# Fitting a nanobody to the surface of CopC

The surface this nanobody covered on CopC, a periplasmic copper homeostasis protein from Oxalobacteraceae, had two main parts: a strand carrying a pair of lysines, and a nearby loop displaying an alanine and a phenylalanine.

Target sequence: MKTKNIASALALGIGALASAGAHAHAKIEVAEPKANSELAAAPKVISLQFNERLEPAFSKIELFDGKEATIKLPKAAVDKTDPKKMTAQLPSLRAGQYLVRWTAMTRDGHKVKGDYRFKVK

Starting nanobody (VHH) sequence: EVQLLESGGGEVQPGGSLRLSCAASGFPLSTYLMSWYRQAPGKQREWVSVINPEGNTLYAESVKGRFTISRDNAKNTLYLQMSSLRAEDTAVYYCTSEIDSFYSNPEPKLYWGQGTLVTVKP

The predicted pose of the binder on its target:
């Protein structure tokens, strides 16, 4: 057979795992609210799904309103049943624009940052 | 100006211990994320450990249980206590600090020291 596995031998290789740089870096797969969305109802939570497991003590979510003023949030939580997901509970948000800033630390010590915006109608 | 100066490297027998120091200047290290990295001959640089302003720590699997990161805020100094040293711990060890602006690229900008060599003799 075959199968080989070749693929397996080669996959062990570096190639598949050599996009490893991508595995070594957290990136968002799903964001709720979605980036650049306009929402009819104020969201109650920010939920960020990543491609890698997160280290809670080194990961965070921050929120700013349209005047760049900080909106105080409870500390973001990494989900116990899905450690690739972190959430932050939101206060009642008024209509307006908001900037989400996030920091994600993975268990291999890589830290990445990003931001996105959403609007509440 | 941000500067990081590592010291405390040297030769040690397998199973031995060594404490590395990293003197920081130009910023209060207690308010930033501080890390240790190492680079063995012929290998890529690898992360070893990190401590955040709140004092939480994280370790690479290869050193967990043997290395301890800590700091002395009054001396503005970061430490790496290494124990149960093995030949594969031979490397140049680097202290790093993450001091970046909000709009940094997805990866934070790291400042690096010049490194201190640890050699674990056979």
């Amino acid at each position: 057979m075959k199968t080989k596995n070749i693929a397996s031998a080669l996959a062990l290789g570096i190639g598949a795992l050599a996009s490893a740089g991508a595995h070594a870096h957290a990136k968002i797969e799903v964001a709720e609210p979605k980036a650049n969305s306009e929402l009819a109802a104020a969201p109650k939570v920010i939920s960020l799904q990543f491609n890698e497991r997160l280290e809670p003590a080194f990961s965070k979510i921050e929120l700013f309103d349209g005047k760049e003023a900080t909106i105080k949030l409870p500390k973001a939580a990494v989900d116990k049943t899905d450690p690739k997901k972190m959430t932050a509970q939101l206060p009642s948000l008024r209509a307006g624009q908001y900037l989400v800033r996030w920091t994600a630390m993975t268990r291999d010590g890589h830290k990445v940052k990003g931001d996105y915006r959403f609007k509440v109608k | 100006e941000v500067q990081l100066l590592e010291s405390g490297g040297g030769e040690v027998q397998p199973g031995g211990s060594l404490r590395l120091s990293c003197a920081a200047s130009g910023f209060p290290l207690s308010t930033y994320l501080m890390s240790w990295y190492r680079q063995a001959p012929g290998k890529q640089r690898e992360w070893v450990s990190v401590i955040n302003p709140e004092g939480n720590t994280l370790y690479a699997e290869s050193v967990k249980g043997r290395f301890t990161i800590s700091r002395d805020n009054a001396k503005n100094t970061l430490y790496l206590q290494m124990s149960s040293l093995r030949a594969e711990d031979t490397a140049v060890y680097y202290c790093t600090s993450e001091i970046d602006s909000f709009y940094s690229n997805p990866e934070p900008k790291l400042y690096w020291g010049q490194g201190t060599l640890v050699t674990v003799k056979p």

Residues are numbered sequentially along each chain, without an antibody numbering scheme. The binder's CDR1 and CDR3 loops faced the target strand bearing Lys111 and Lys113, while CDR2 lay against the target's Ala57 and Phe58. A script chose substitutions and applied them to the best design so far. All structures and binding changes here came from a model's predictions, and none was measured.

## The lysine strand and the loops facing it

The first design changed the binder's Glu98 to Arg. This CDR3 glutamate had formed salt bridges with target Lys111 and Lys113. The predicted effect on binding was strongly detrimental, and the substitution was dropped. The variant could not be placed on the target with any confidence, plausibly because a positive side chain now faced two positive lysines.

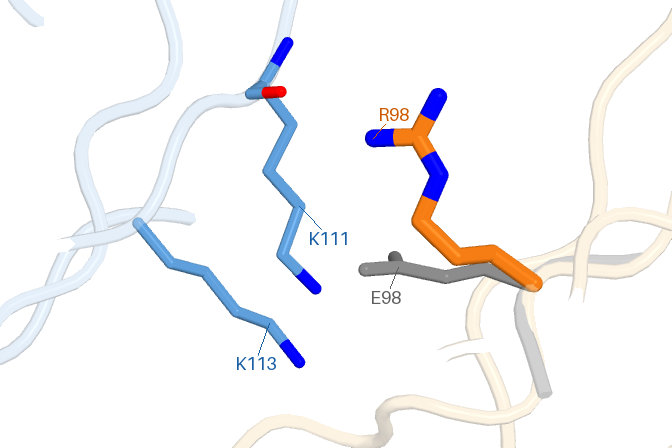
Glu98 to Arg is overlaid on the earlier pose beside target Lys111 and Lys113, with the old side chain gray, the new one orange and target residues blue. Throughout, dashed lines are the polar contacts of just the one model drawn; a bond that most other predictions lack is treated as absent in the text.

The next design paired Leu33 to Pro with Asn56 to Asp. The binder's Leu33 had rested against target Lys111, and its Asn56 against target Ala57 and Phe58. The binder bearing both was predicted to stick less well than the starting design. The pose moved, and Asp56 kept its loop contacts while Pro33 had no lasting partner. Losing the lysine contact may have mattered, but either substitution could have been responsible.

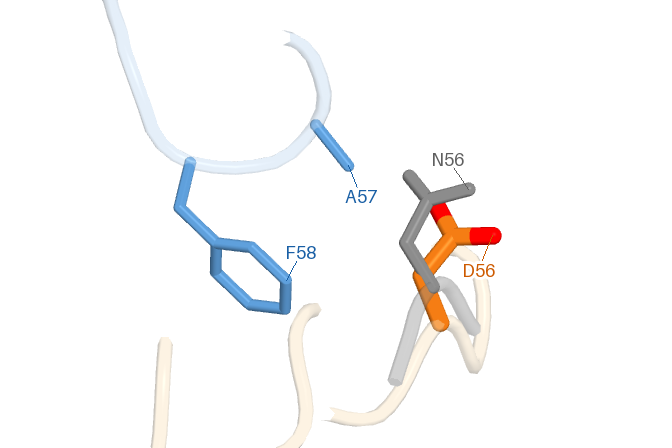
Asn56 to Asp is shown with target Ala57 and Phe58.

In CDR3, Pro106 to Glu came with Glu107 to Tyr. The proline had grazed target Lys111, Val112 and Lys113, and the glutamate had hydrogen-bonded to target His25. This variant's predicted affinity probably stayed level with that of the starting design, which remained in place. In an altered pose, Glu106 found no steady contact and Tyr107 lay against target Lys111. That new packing may have offset the lost hydrogen bond.

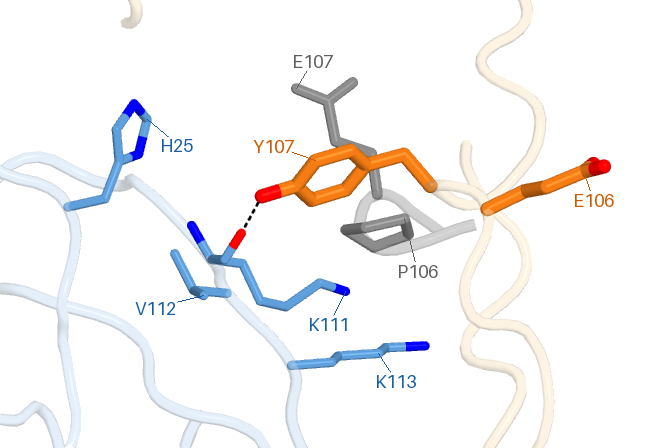
Pro106 to Glu and Glu107 to Tyr appear with target His25, Lys111, Val112 and Lys113.

Another design combined Leu33 to Asp with Phe102 to Trp. The binder's leucine had touched target Lys111, and its phenylalanine target Leu99. The computed effect on binding was favorable, making this the best design so far. The binder repositioned, with Asp33 forming a salt bridge to target Lys111 and the new tryptophan lying against target Arg101, Lys113 and Gly114. An acid complements a lysine's charge, and a broad indole ring can cover the long stems of basic side chains, so either substitution or both could have helped.

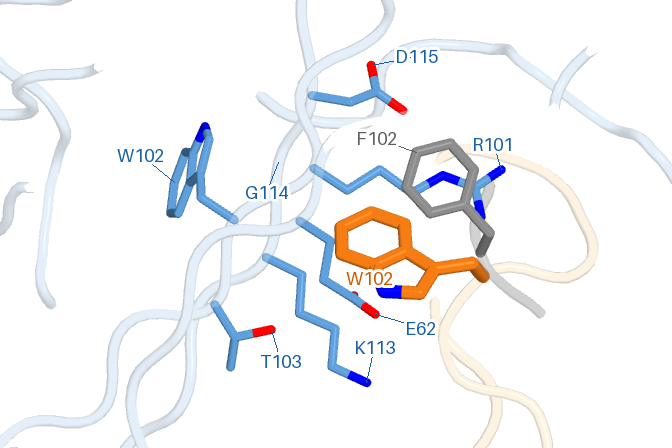
Phe102 to Trp is shown near target Arg101, Lys113, Gly114 and Asp115, with the old binder overlaid on the new pose.

On that background, the binder's Pro106, by now without a steady target contact, was changed to Gly. The resulting binder was predicted to stick better than the best design so far, and the glycine was carried forward. As the pose adjusted, the backbone of Gly106 hydrogen-bonded to the backbone of target Lys113, and binder Asn105 settled against target Gly114. Glycine's flexibility likely let the loop line up with the strand. Removing proline may not be enough, since glutamate had made no such bond in the earlier paired design.

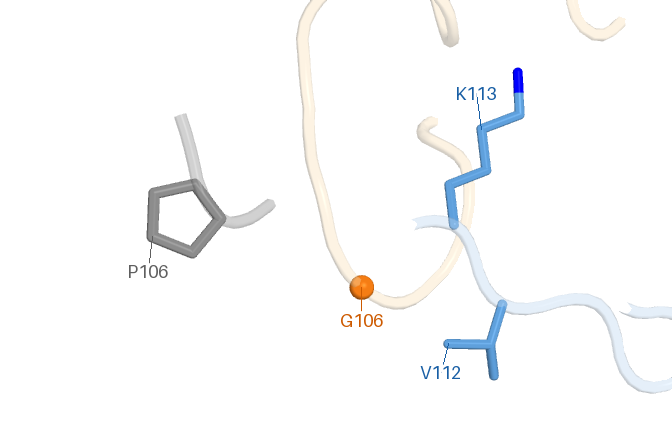
Pro106 to Gly is shown beside target Val112 and Lys113, with the old binder overlaid on the new pose.

## CDR2 and CDR3 on either side of the patch

Leu58 to Asn was tried together with Leu110 to Ile. The binder's Leu58 had lain against target Glu55, Phe58 and Arg107, whereas its Leu110 had no regular partner. The variant's predicted affinity sank far below the best design so far. Asn58 hydrogen-bonded to target Glu55 and still touched Phe58, while Ile110 stayed out of contact. The pose moved, however, and CDR3 lost contacts with target Lys113 and Gly114. A polar bond may have been a poor exchange for leucine's hydrophobic surface, although the two substitutions were not separated.

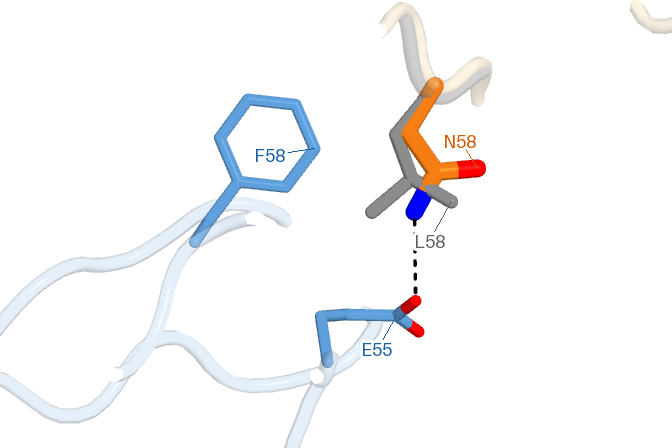
Leu58 to Asn appears with target Glu55 and Phe58, with the old binder superimposed on the new pose.

The following design changed Asn105 to Glu and Gly106 to Trp. The binder's asparagine had touched target Gly114 and hydrogen-bonded to Asp115, and its glycine had made the backbone bond to target Lys113. The modelled effect on binding was detrimental. In the new pose, Glu105 only brushed target Val112, and Trp106 lay against target His25 without the backbone bond. The bulky ring may have pulled the loop off the strand, or the new acid may have been repelled by target Asp115.

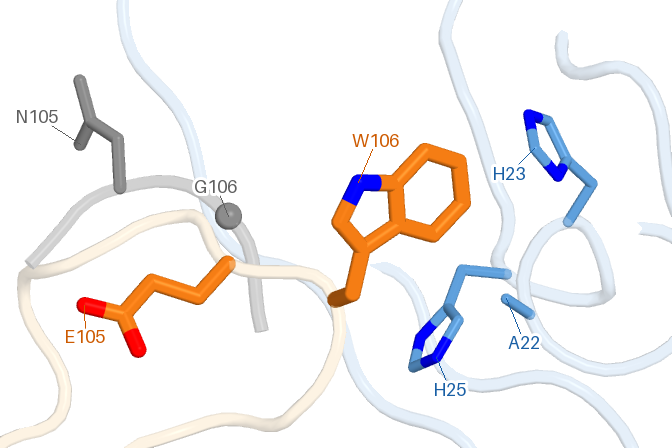
Asn105 to Glu and Gly106 to Trp are shown with target Ala22, His23 and His25, with the old binder overlaid on the new pose.

In CDR2, Ile51 to Arg replaced a residue that only skimmed target Phe58. The binder bearing it was expected to stick about as well as the best design so far, and it was not kept. Arg51 skimmed the same ring, although binder Ser101 lost its hydrogen bond to target Lys113. The position probably lay too far outside the interface for its side chain to matter much.

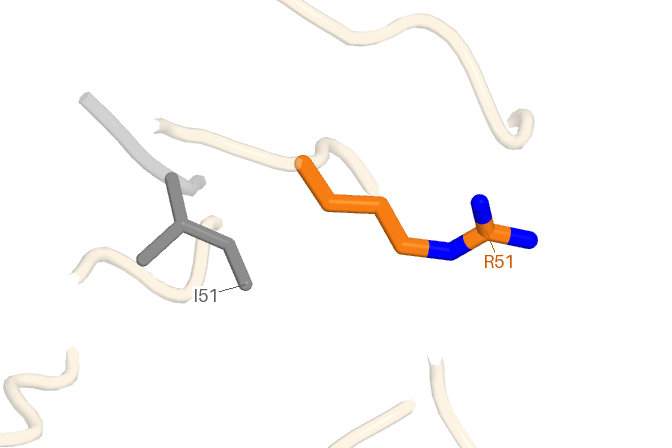
Ile51 to Arg is shown with no target residue near enough to draw.

Nearby, Asn52 to Ile was combined with Asn56 to Tyr. Both binder asparagines had touched target Phe58; Asn52 also hydrogen-bonded to the backbone of target Ala57, while Asn56 rested against that alanine. Computed affinity fell far below the best design so far. The pose changed, and both new residues still met the target's Phe58, but the bond to Ala57 was gone. Isoleucine's side chain cannot make that bond, a likely cost, though the larger tyrosine may have contributed.

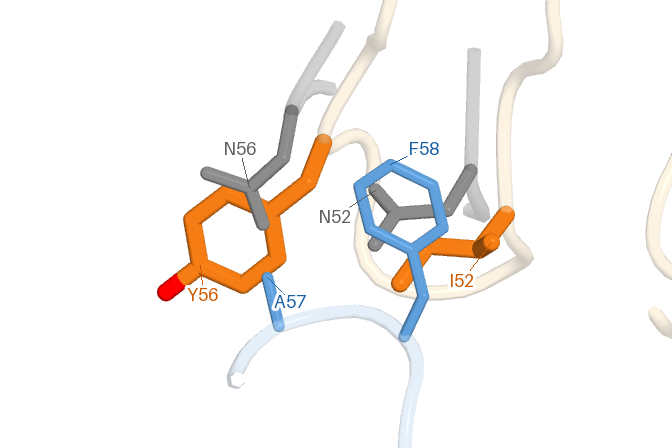
Asn52 to Ile and Asn56 to Tyr appear beside target Ala57 and Phe58.

## Around the target's Lys111

The binder's Glu98, then packed against target Lys111 and salt-bridged to it, was changed to Gln. The predicted effect on binding was unfavorable. Gln98 made only glancing contact with the two target lysines, and several contacts elsewhere disappeared. Because glutamine has nearly the shape of glutamate but no charge, the comparison suggested that the charge itself was useful.

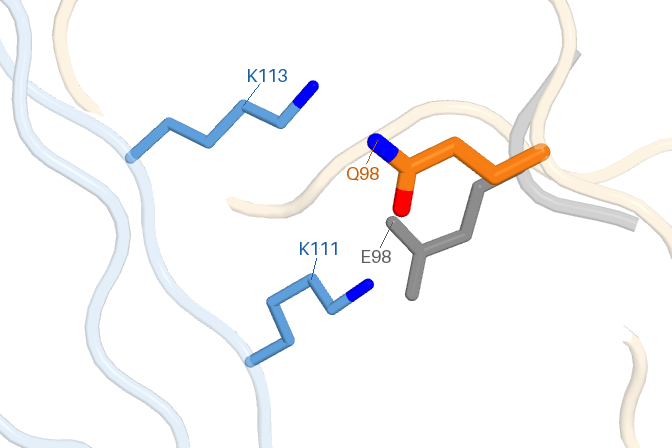
Glu98 to Gln is shown with target Lys111 and Lys113.

Val50 to Trp came next, along with Ser101 to Gly. The binder's valine had touched target Phe58, and its serine had hydrogen-bonded to target Lys113. This binder was predicted to hold on more tightly than the best design so far, and both substitutions were carried forward. In a shifted pose, Trp50 reached across target Phe58, Met105, Gly109 and Lys111 and hydrogen-bonded to the Gly109 backbone. Binder Leu58 traded target Arg107 for Met105, while Gly101 only grazed target Lys113. Filling the space between loop and strand plausibly outweighed some lost CDR3 contacts, but the tryptophan was not tested alone.

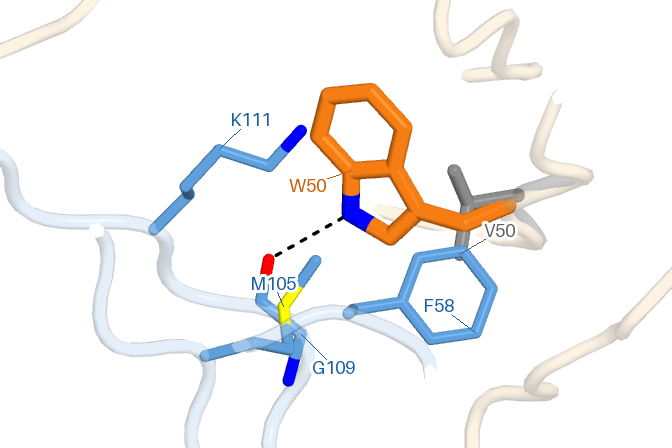
Val50 to Trp is shown among target Phe58, Met105, Gly109 and Lys111, with the old binder overlaid on the new pose.

From there, Glu98 to Trp replaced the binder acid that was once again bridging target Lys111 and Lys113. Modelled affinity dropped far below the best design so far, and no reliable pose emerged. Tryptophan removed the charge and added bulk, which may explain why it was tolerated less well than glutamine had been.

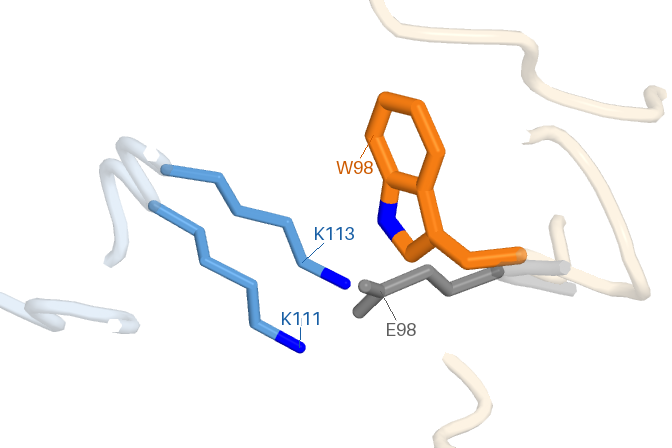
Glu98 to Trp is overlaid on the earlier pose beside target Lys111 and Lys113.

In CDR1, Tyr32 to Lys changed a residue with no lasting target contact. The predicted effect on binding was neutral, and the tyrosine stayed. Lys32 likewise had no partner, which probably explained the tolerance. A shift in pose brought the binder's Trp102 against target Lys113, Gly114 and Asp115 without any evident net benefit.

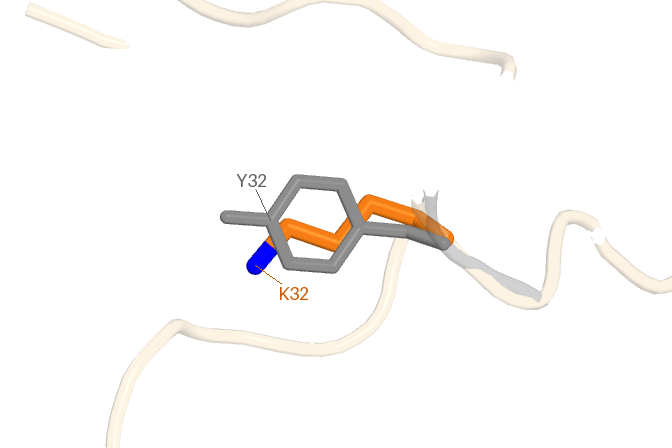
Tyr32 to Lys is shown with the old binder overlaid on the new pose and no target residue near enough to draw.

Another design joined Asp33 to Phe with Asp100 to Glu. The binder's Asp33 had been salt-bridged to target Lys111, while its Asp100 had no steady contact at this stage. The binder bearing the pair was predicted to stick worse than the best design so far. It moved so that Phe33 touched target Phe58 and Lys111, with Glu100 still unengaged. Aromatic packing seemed not to compensate for the salt bridge, though an indirect effect of Glu100 remained possible.

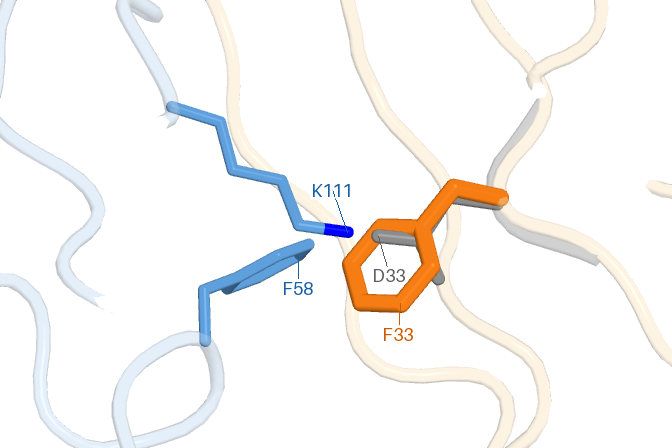
Asp33 to Phe appears with target Phe58 and Lys111, with the old binder superimposed on the new pose.

## Around the target's Phe58

Asn56 to Leu altered a binder residue that lay against both target Ala57 and Phe58. The variant's predicted affinity probably sank below the best design so far. The pose changed, and Leu56 kept the alanine contact but lost the ring. Aspartate and tyrosine had kept both contacts in paired designs that also fared worse, so the contacts alone did not explain the apparent preference for asparagine.

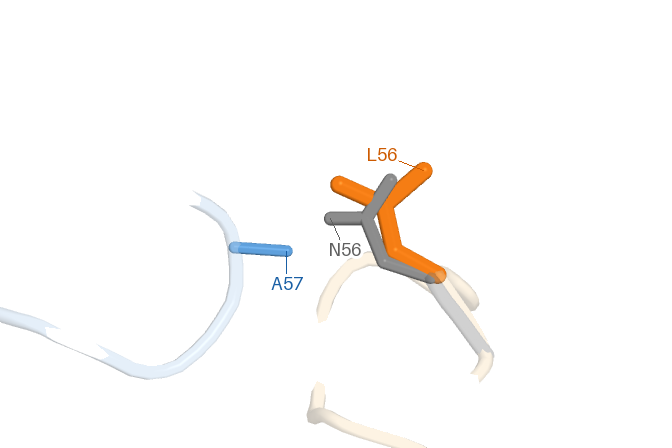
Asn56 to Leu is shown beside target Ala57, with the old binder overlaid on the new pose.

Asn52 to Arg was then paired with Gly106 to Phe. These binder residues had hydrogen-bonded to the target backbone at Ala57 and Lys113, respectively. The computed effect on binding was severely detrimental. In an altered pose, Arg52 kept the Ala57 bond but came close to target Lys60, while Phe106 lost its bond and merely brushed the strand. Charge repulsion and a less flexible loop were both plausible causes.

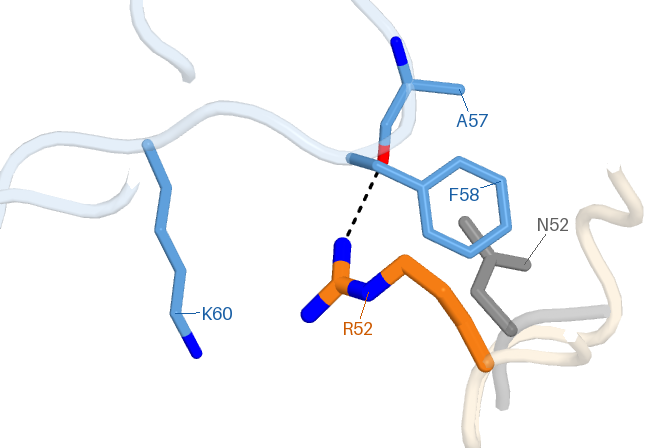
Asn52 to Arg is shown with target Ala57, Phe58 and Lys60.

The binder's Leu58, which sat against target Glu55, Phe58 and Met105, was changed to Trp. This binder was expected to stick less well than the best design so far. Trp58 exchanged target Met105 for Arg107 and hydrogen-bonded to that arginine's backbone, but the pose moved and binder Trp50 no longer packed against target Gly109. The larger ring may have gained its contacts at its neighbor's expense.

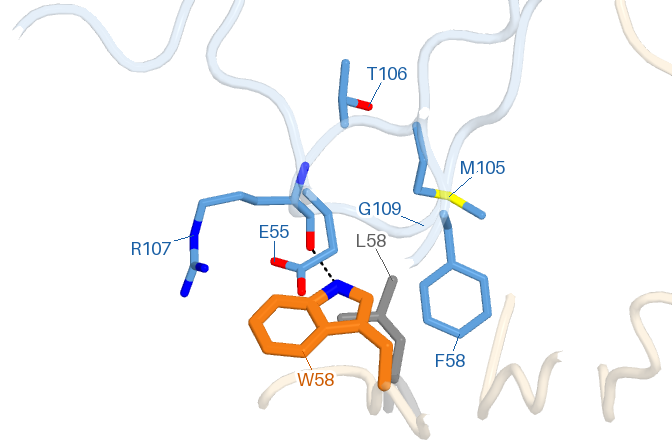
Leu58 to Trp appears among target Glu55, Phe58, Met105, Arg107 and Gly109.

Trp50 to Leu was combined with Pro108 to Asp. The binder's tryptophan had spanned target Phe58, Met105, Gly109 and Lys111, and its proline had rested on target Lys111 and Lys113. Predicted affinity fell far below the best design so far. After a change of pose, Leu50 reached only target Phe58 and Met105, and Asp108 made no steady contact despite its negative charge. Lost packing at either site, along with the missing bond to target Gly109, could account for the drop.

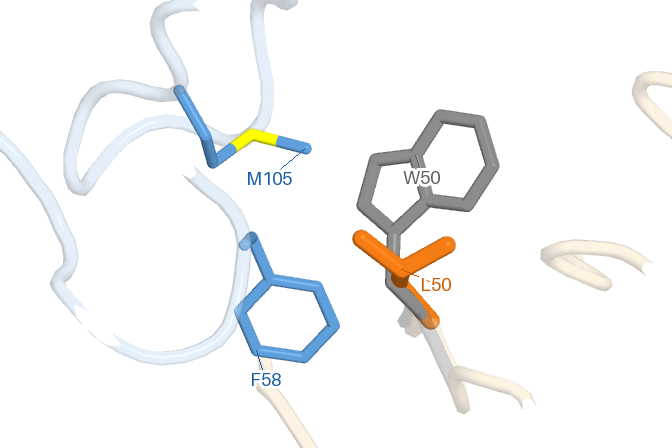
Trp50 to Leu is shown with target Phe58 and Met105, with the old binder overlaid on the new pose.

## The whole interface

The best design overall carried Leu33 to Asp, Val50 to Trp, Ser101 to Gly, Phe102 to Trp and Pro106 to Gly. It was predicted to bind far better than the starting nanobody, with a confidently modelled interface.

Final sequence: EVQLLESGGGEVQPGGSLRLSCAASGFPLSTYDMSWYRQAPGKQREWVSWINPEGNTLYAESVKGRFTISRDNAKNTLYLQMSSLRAEDTAVYYCTSEIDGWYSNGEPKLYWGQGTLVTVKP

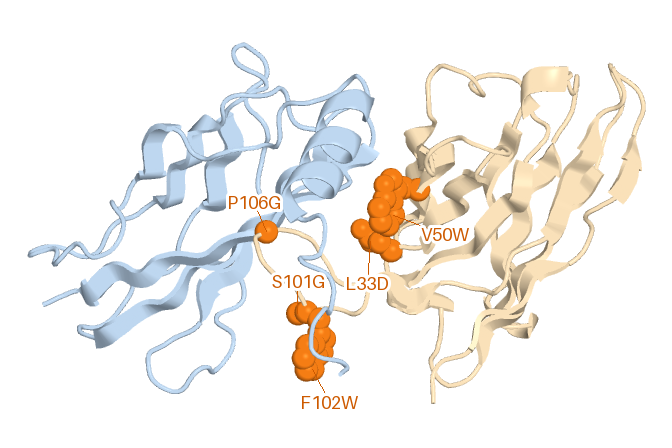
The final complex is shown with the target pale blue, the binder pale orange and the side chains that differ from the start as orange spheres.

Opposite the target's Lys111 and Lys113, the predictions favored acids at binder positions 33 and 98. The evidence was clearest for Glu98, where neutral, bulky and positive replacements each fared worse. Along the same strand, they favored a flexible Gly106 that could pair with the target backbone. Binder Pro108 covered the lysines, and Tyr103 touched target Lys113, Gly114 and Asp115. The binder's Trp102 was not among the final contacts, so its own contribution remained uncertain.

Around the target's Phe58, the predictions favored designs with a large aromatic at binder position 50, able to reach the strand and hydrogen-bond to target Gly109, beside a medium-sized hydrophobic residue, leucine, at binder position 58. Small, neutral asparagines at binder positions 52 and 56 suited the target's Ala57 loop.

Much of this evidence came from paired substitutions, but the predictions argued against placing positive charge near the target's lysines, adding bulky rings at binder positions 58, 98 or 106, and giving up a salt bridge or a bond to the target backbone for hydrophobic contact alone.